Client: My target is a DUF4165 domain-containing protein from Enterobacteriaceae: MTLNLISGLDRYERVTVTRDSDKKVMYSSVSTKTSVADRIVAADGTEYYGKDMVLPALGEGTFTVVNETLDIRQTVVSTSTYHFIVD

The starting minibinder is: SRPRFLDEATWIFPDDDGGTLLEVTLIGKTVTLKSDDKDLLALLSGDADIVGDNEVTFFFDNEDDIDDLLFSLSKKGKKNGYDLEFNILEITDN

How does it sit?

Consultant: Binder residues 4–12 pair with target strand 79–85, and binder residues 88–92 with target strand 2–6. Between these, the binder's Phe5, Trp11, Leu89 and Ile91 cover a greasy target patch including Tyr82 and Phe84. All structures, and all gains, losses and ties, are computational estimates, not measurements.

Client: Binder Arg4 pairs with target Ile85, and binder Glu85 salt-bridges target Arg11. Is p.Arg4Gln + p.Glu85Ala expected to enhance or reduce affinity?

Consultant: Expected to do neither, so the starting design remains the current lead. Gln4 keeps the backbone pairing, while Ala85 loses a bridge that seems dispensable.

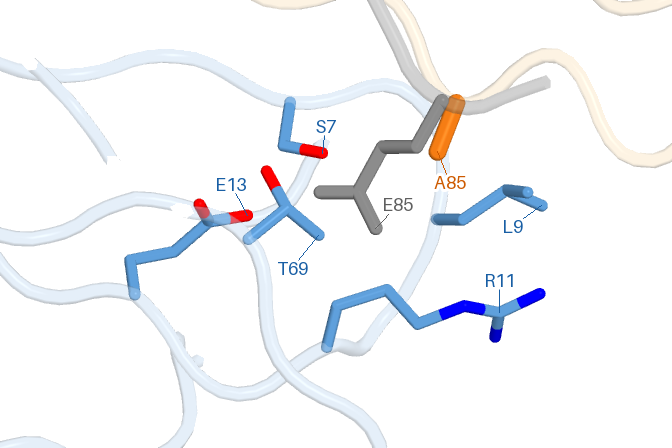
p.Glu85Ala near target Leu9 and Arg11, with the old side chain gray, the new orange and target residues blue. Only one of the repeated predictions is pictured each time, with dashes for its possible hydrogen bonds; some don't hold up in repeat predictions, and the text doesn't count them.

Client: Binder Phe86 grazes target Ile6 and Ser7. Is the p.Phe86Leu variant a weaker or stronger partner?

Consultant: Neither, by prediction. Leucine only brushes target Ile6, so this loop side chain probably contributes little.

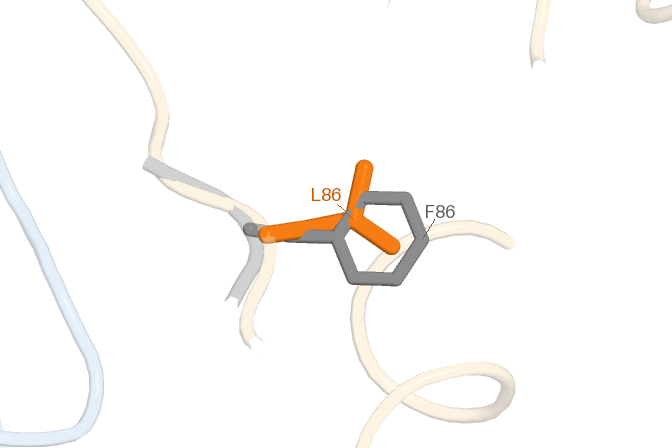
p.Phe86Leu, with no target residue near enough to draw.

Client: Binder Glu85 also touches target Leu9. After p.Glu85Lys, is binding more or less avid?

Consultant: Predicted binding looks unchanged. Target Arg11 loses its bridges to both this residue and binder Asp83, while a backbone hydrogen bond links Lys85 with target Ser78. Those charge pairs appear optional.

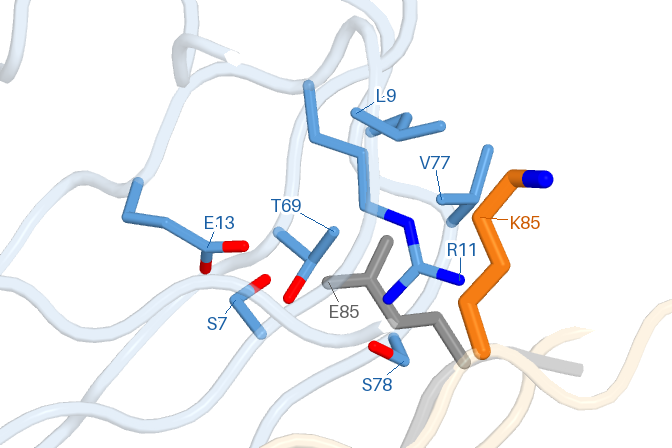
p.Glu85Lys with target Leu9, Arg11 and Ser78.

Client: Binder Phe5 lies against target Tyr82, His83 and Phe84. Does p.Phe5His tend to improve or spoil binding?

Consultant: It is predicted to do neither. The smaller, polar ring makes only faint contact, so the contacts don't explain the tie.

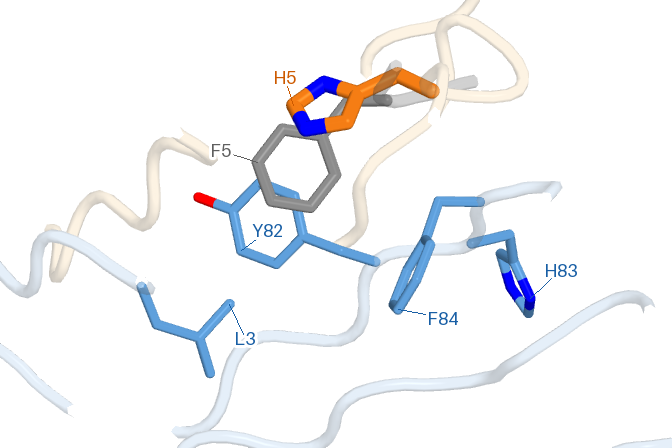
p.Phe5His beside target Tyr82, His83 and Phe84.

Client: Binder Arg2 skims target residues 85–87, and binder Leu84 has no lasting contact. True or false: p.Arg2Gln + p.Leu84Ala would outperform the current lead.

Consultant: False, it is predicted to underperform. Gln2 remains peripheral and Ala84 stays off the target. Losing leucine's bulk might loosen the binder's own fold, but neither replacement is isolated.

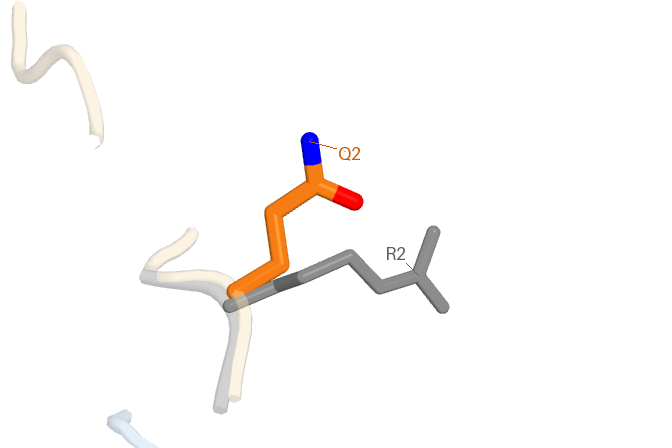
p.Arg2Gln, with no target residue within drawing range.

Client: Binder Asp83 bridges to target Arg11, and binder Glu90 pairs with target Asn4. Is p.Asp83Leu + p.Glu90Leu expected to enhance or reduce affinity?

Consultant: Expected to reduce it. Leu83 loses the bridge, while Leu90 keeps the pairing and meets target Ile6. That bridge was lost harmlessly before, so exposed hydrophobic side chains may be the problem.

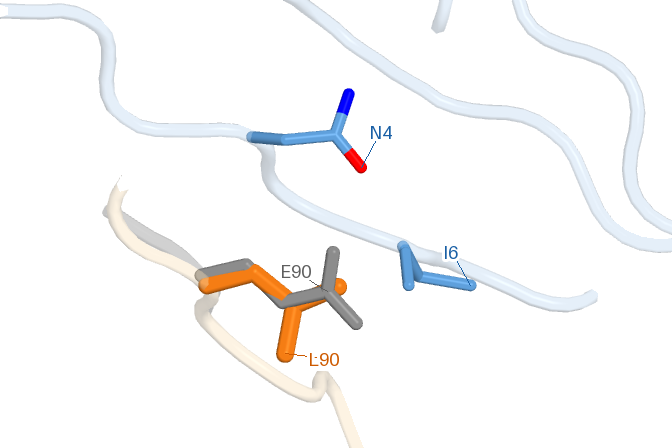
p.Glu90Leu beside target Asn4 and Ile6.

Client: Binder Pro3 touches target Met1, and binder Pro14 target Val77. Is p.Pro3Ala + p.Pro14Leu a weaker or stronger partner?

Consultant: Stronger, the predictions suggest, and it becomes the current lead. Ala3 keeps its contact. Leu14 rests on target Val76 and Val77, forming a backbone hydrogen bond with the latter, and binder Arg2 now pairs with target Asp87. Proline lacks a backbone NH and constrains strands, so either removal could help extend the pairing.

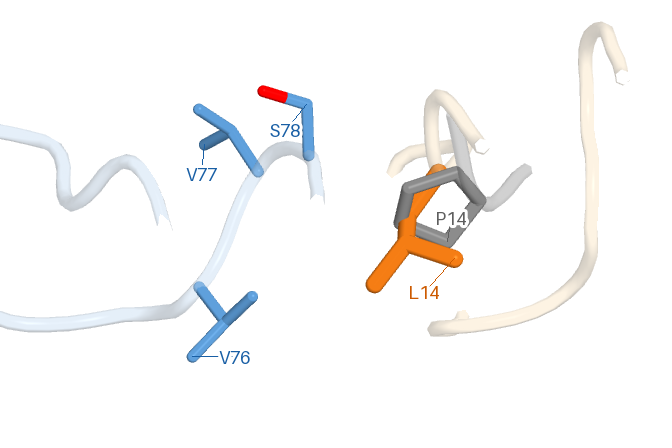
p.Pro14Leu with target Val76, Val77 and Ser78.

Client: Binder Ile12 pairs with target Thr79, and binder Leu89 contacts target Leu5, Val65 and Tyr82. After p.Ile12Ser + p.Leu89Tyr, is binding more or less avid?

Consultant: Neither, as modelled. Ser12 preserves the pairing. Tyr89 reaches further and hydrogen-bonds to target Asn67, but binder Ile91 loses target Leu3, so gains and losses may cancel.

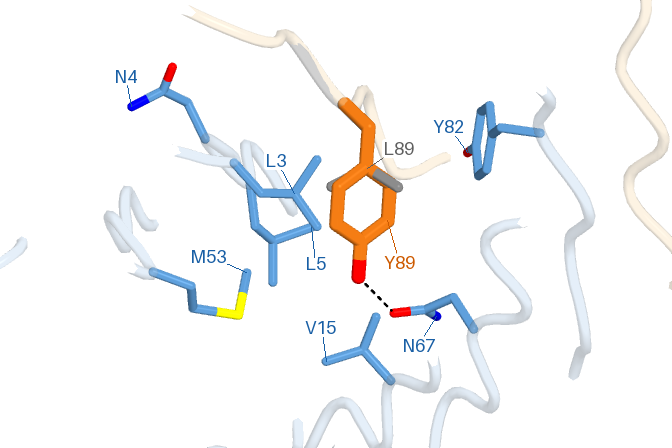
p.Leu89Tyr among target Leu3, Leu5, Asn67 and Tyr82.

Client: Binder Asn87 touches target Leu5 and Ser7, with hydrogen bonds to target Thr69, Ser80 and, through backbone, Tyr82. Does p.Asn87Asp tend to improve or spoil binding?

Consultant: It is predicted to improve it, and joins the current lead. Asp87 gives up target Ser7 and Thr69, keeps Ser80 and adds a hydrogen bond to Tyr82. A carboxylate is a strong acceptor, which plausibly suits these hydroxyls.

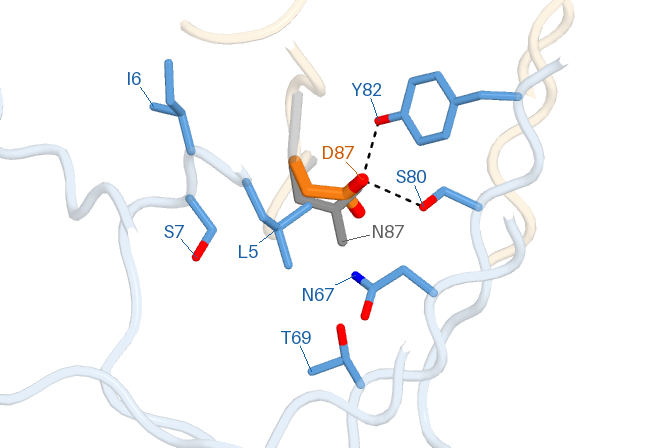
p.Asn87Asp with target Leu5, Thr69, Ser80 and Tyr82.

Client: Binder Trp11 covers target Ser80 and Tyr82, hydrogen-bonding to the latter. True or false: p.Trp11Met would outperform the current lead.

Consultant: False, it would be expected to underperform. Methionine retains only the packing against target Tyr82. The broad, rigid indole probably covers this strand better.

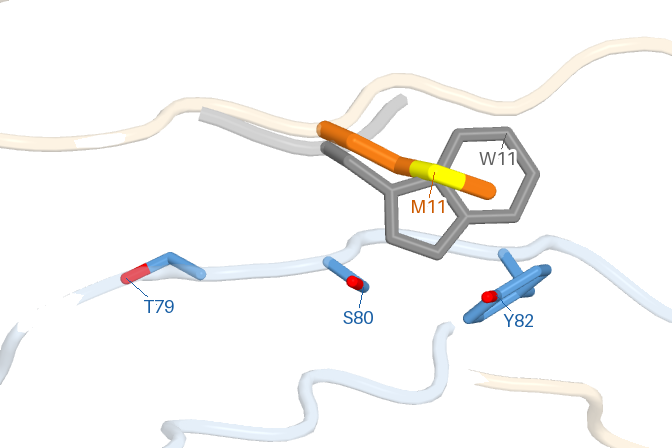
p.Trp11Met beside target Ser80 and Tyr82.

Client: Binder Ala9 also touches target Tyr82. Is p.Ala9Ile expected to enhance or reduce affinity?

Consultant: Expected to do neither. Isoleucine touches that tyrosine while binder Trp11 loses hold of it, perhaps trading one contact for another.

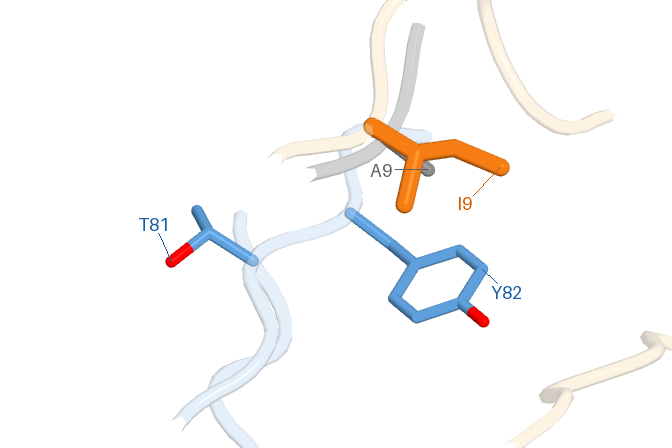
p.Ala9Ile next to target Thr81 and Tyr82.

Client: Binder Phe13 rests on target Ser78, while binder Glu90 pairs with target Asn4 and now touches target Ile6. Is p.Phe13Leu + p.Glu90Ser a weaker or stronger partner?

Consultant: Stronger in the predictions, so both enter the current lead. Leu13 hardly reaches the target, but Ser90 and binder Thr92 each gain a hydrogen bond to target Asn4. A short hydroxyl may suit that amide, though the credit can't be divided between the replacements.

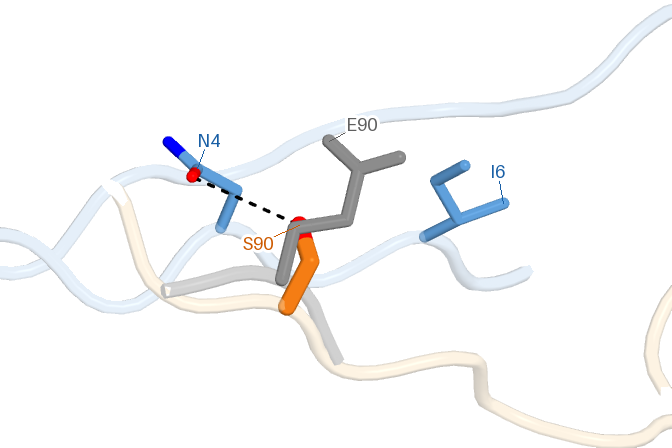
p.Glu90Ser with target Asn4 and Ile6.

Client: Binder Ile88 pairs with target Ile6. After p.Ile88Tyr, is binding more or less avid?

Consultant: Computed binding looks unchanged. The ring adds contact with target Ile6, but the retained backbone pairing is probably what matters.

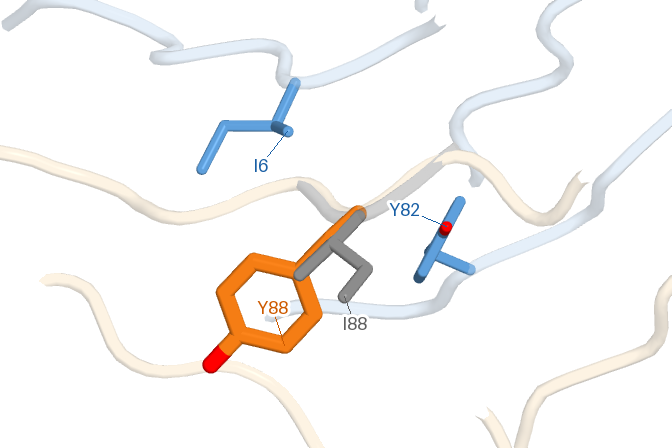
p.Ile88Tyr near target Ile6 and Tyr82.

Client: Binder Lys75 salt-bridges target Asp44, and binder Asp87 hydrogen-bonds to target Ser80. Does p.Lys75Thr + p.Asp87Tyr tend to improve or spoil binding?

Consultant: It is predicted to spoil it badly. Thr75 loses contact, and Tyr87 swaps target Ser80 for hydrogen bonds to target Glu13 and Thr69. The lost bridge, the lost carboxylate or both could be responsible.

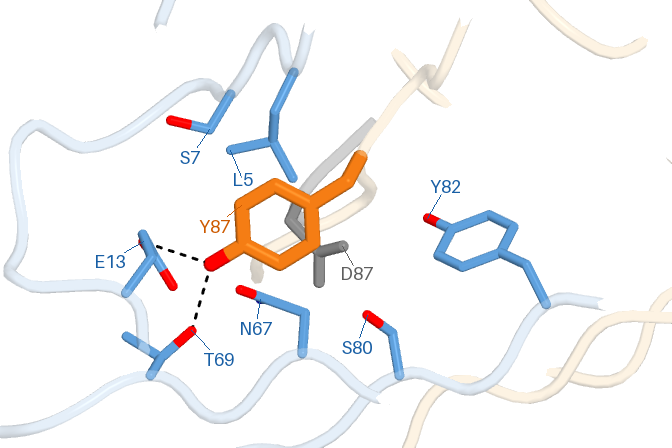
p.Asp87Tyr among target Glu13, Thr69, Ser80 and Tyr82.

Client: Binder Leu13 grazes target Val77 and Ser78, and binder Asp87 sits by target Leu5, Ser80 and Tyr82. True or false: p.Leu13Phe + p.Asp87Asn would outperform the current lead.

Consultant: False, it is predicted to fall far short. Both restored residues regain their earlier contacts, while binder Glu85 loses target Arg11. The contacts hardly explain so large a drop. It fits the earlier preference for aspartate, although Phe13 may share the blame.

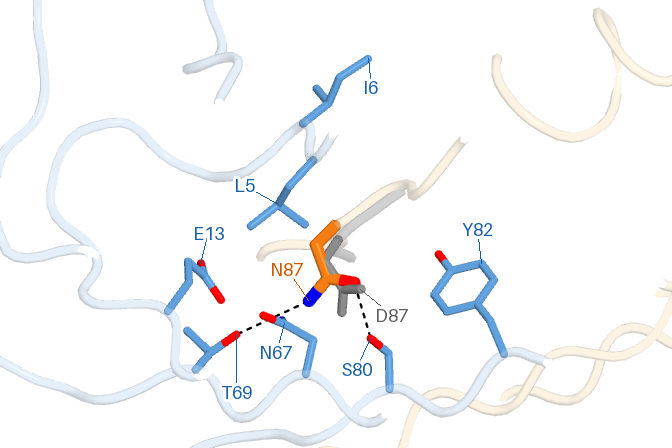
p.Asp87Asn with target Leu5, Thr69, Ser80 and Tyr82.

Client: Binder Leu89 nestles against target Leu5, Val65 and Tyr82. Is p.Leu89Gln expected to enhance or reduce affinity?

Consultant: Expected to do neither. Glutamine loses target Val65 but hydrogen-bonds to target Ser80, which may compensate.

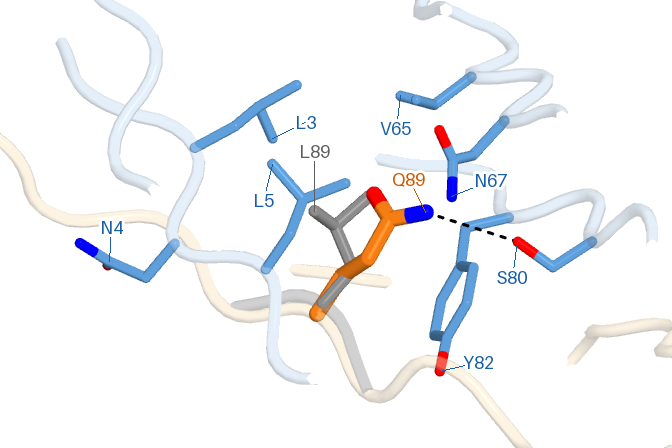
p.Leu89Gln among target Leu5, Val65, Ser80 and Tyr82.

Client: Which design comes out best?

Consultant: The one carrying p.Pro3Ala + p.Phe13Leu + p.Pro14Leu + p.Asn87Asp + p.Glu90Ser. It is predicted to bind far better than the start, with a confidently modelled interface: SRARFLDEATWILLDDDGGTLLEVTLIGKTVTLKSDDKDLLALLSGDADIVGDNEVTFFFDNEDDIDDLLFSLSKKGKKNGYDLEFDILSITDN

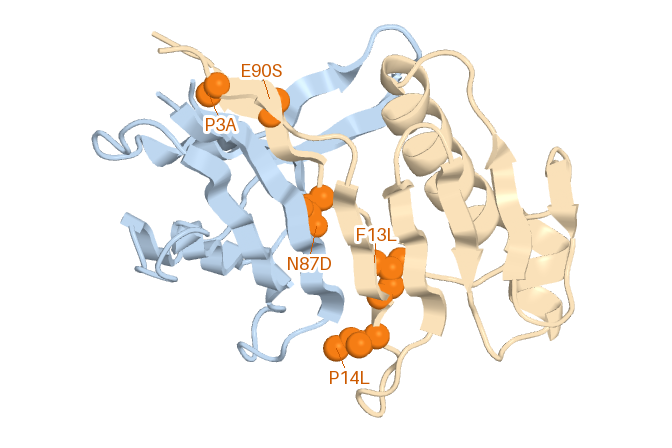
The final complex, with the target pale blue, the binder pale orange and changed side chains as orange spheres.

Client: What does this target want from a binder?

Consultant: The predictions favor backbone pairing along both target strands, through binder residues 2–14 and 88–92, without prolines at 3 and 14. They favor tryptophan at binder position 11 and aspartate at 87, both by target Ser80 and Tyr82, the preferences best supported by single replacements. Paired replacements more tentatively support leucine at 13 and 14, serine at 90 facing target Asn4, and keeping Lys75 opposite target Asp44.

Binder positions 5, 9, 86, 88 and 89 tolerate the alternatives tried, and extra contacts alone bring no reliable gain. The predictions disfavor methionine at 11 and giving up the carboxylate at 87, and, less certainly, leucines at 83 and 90 together or trimming Arg2 and Leu84 together.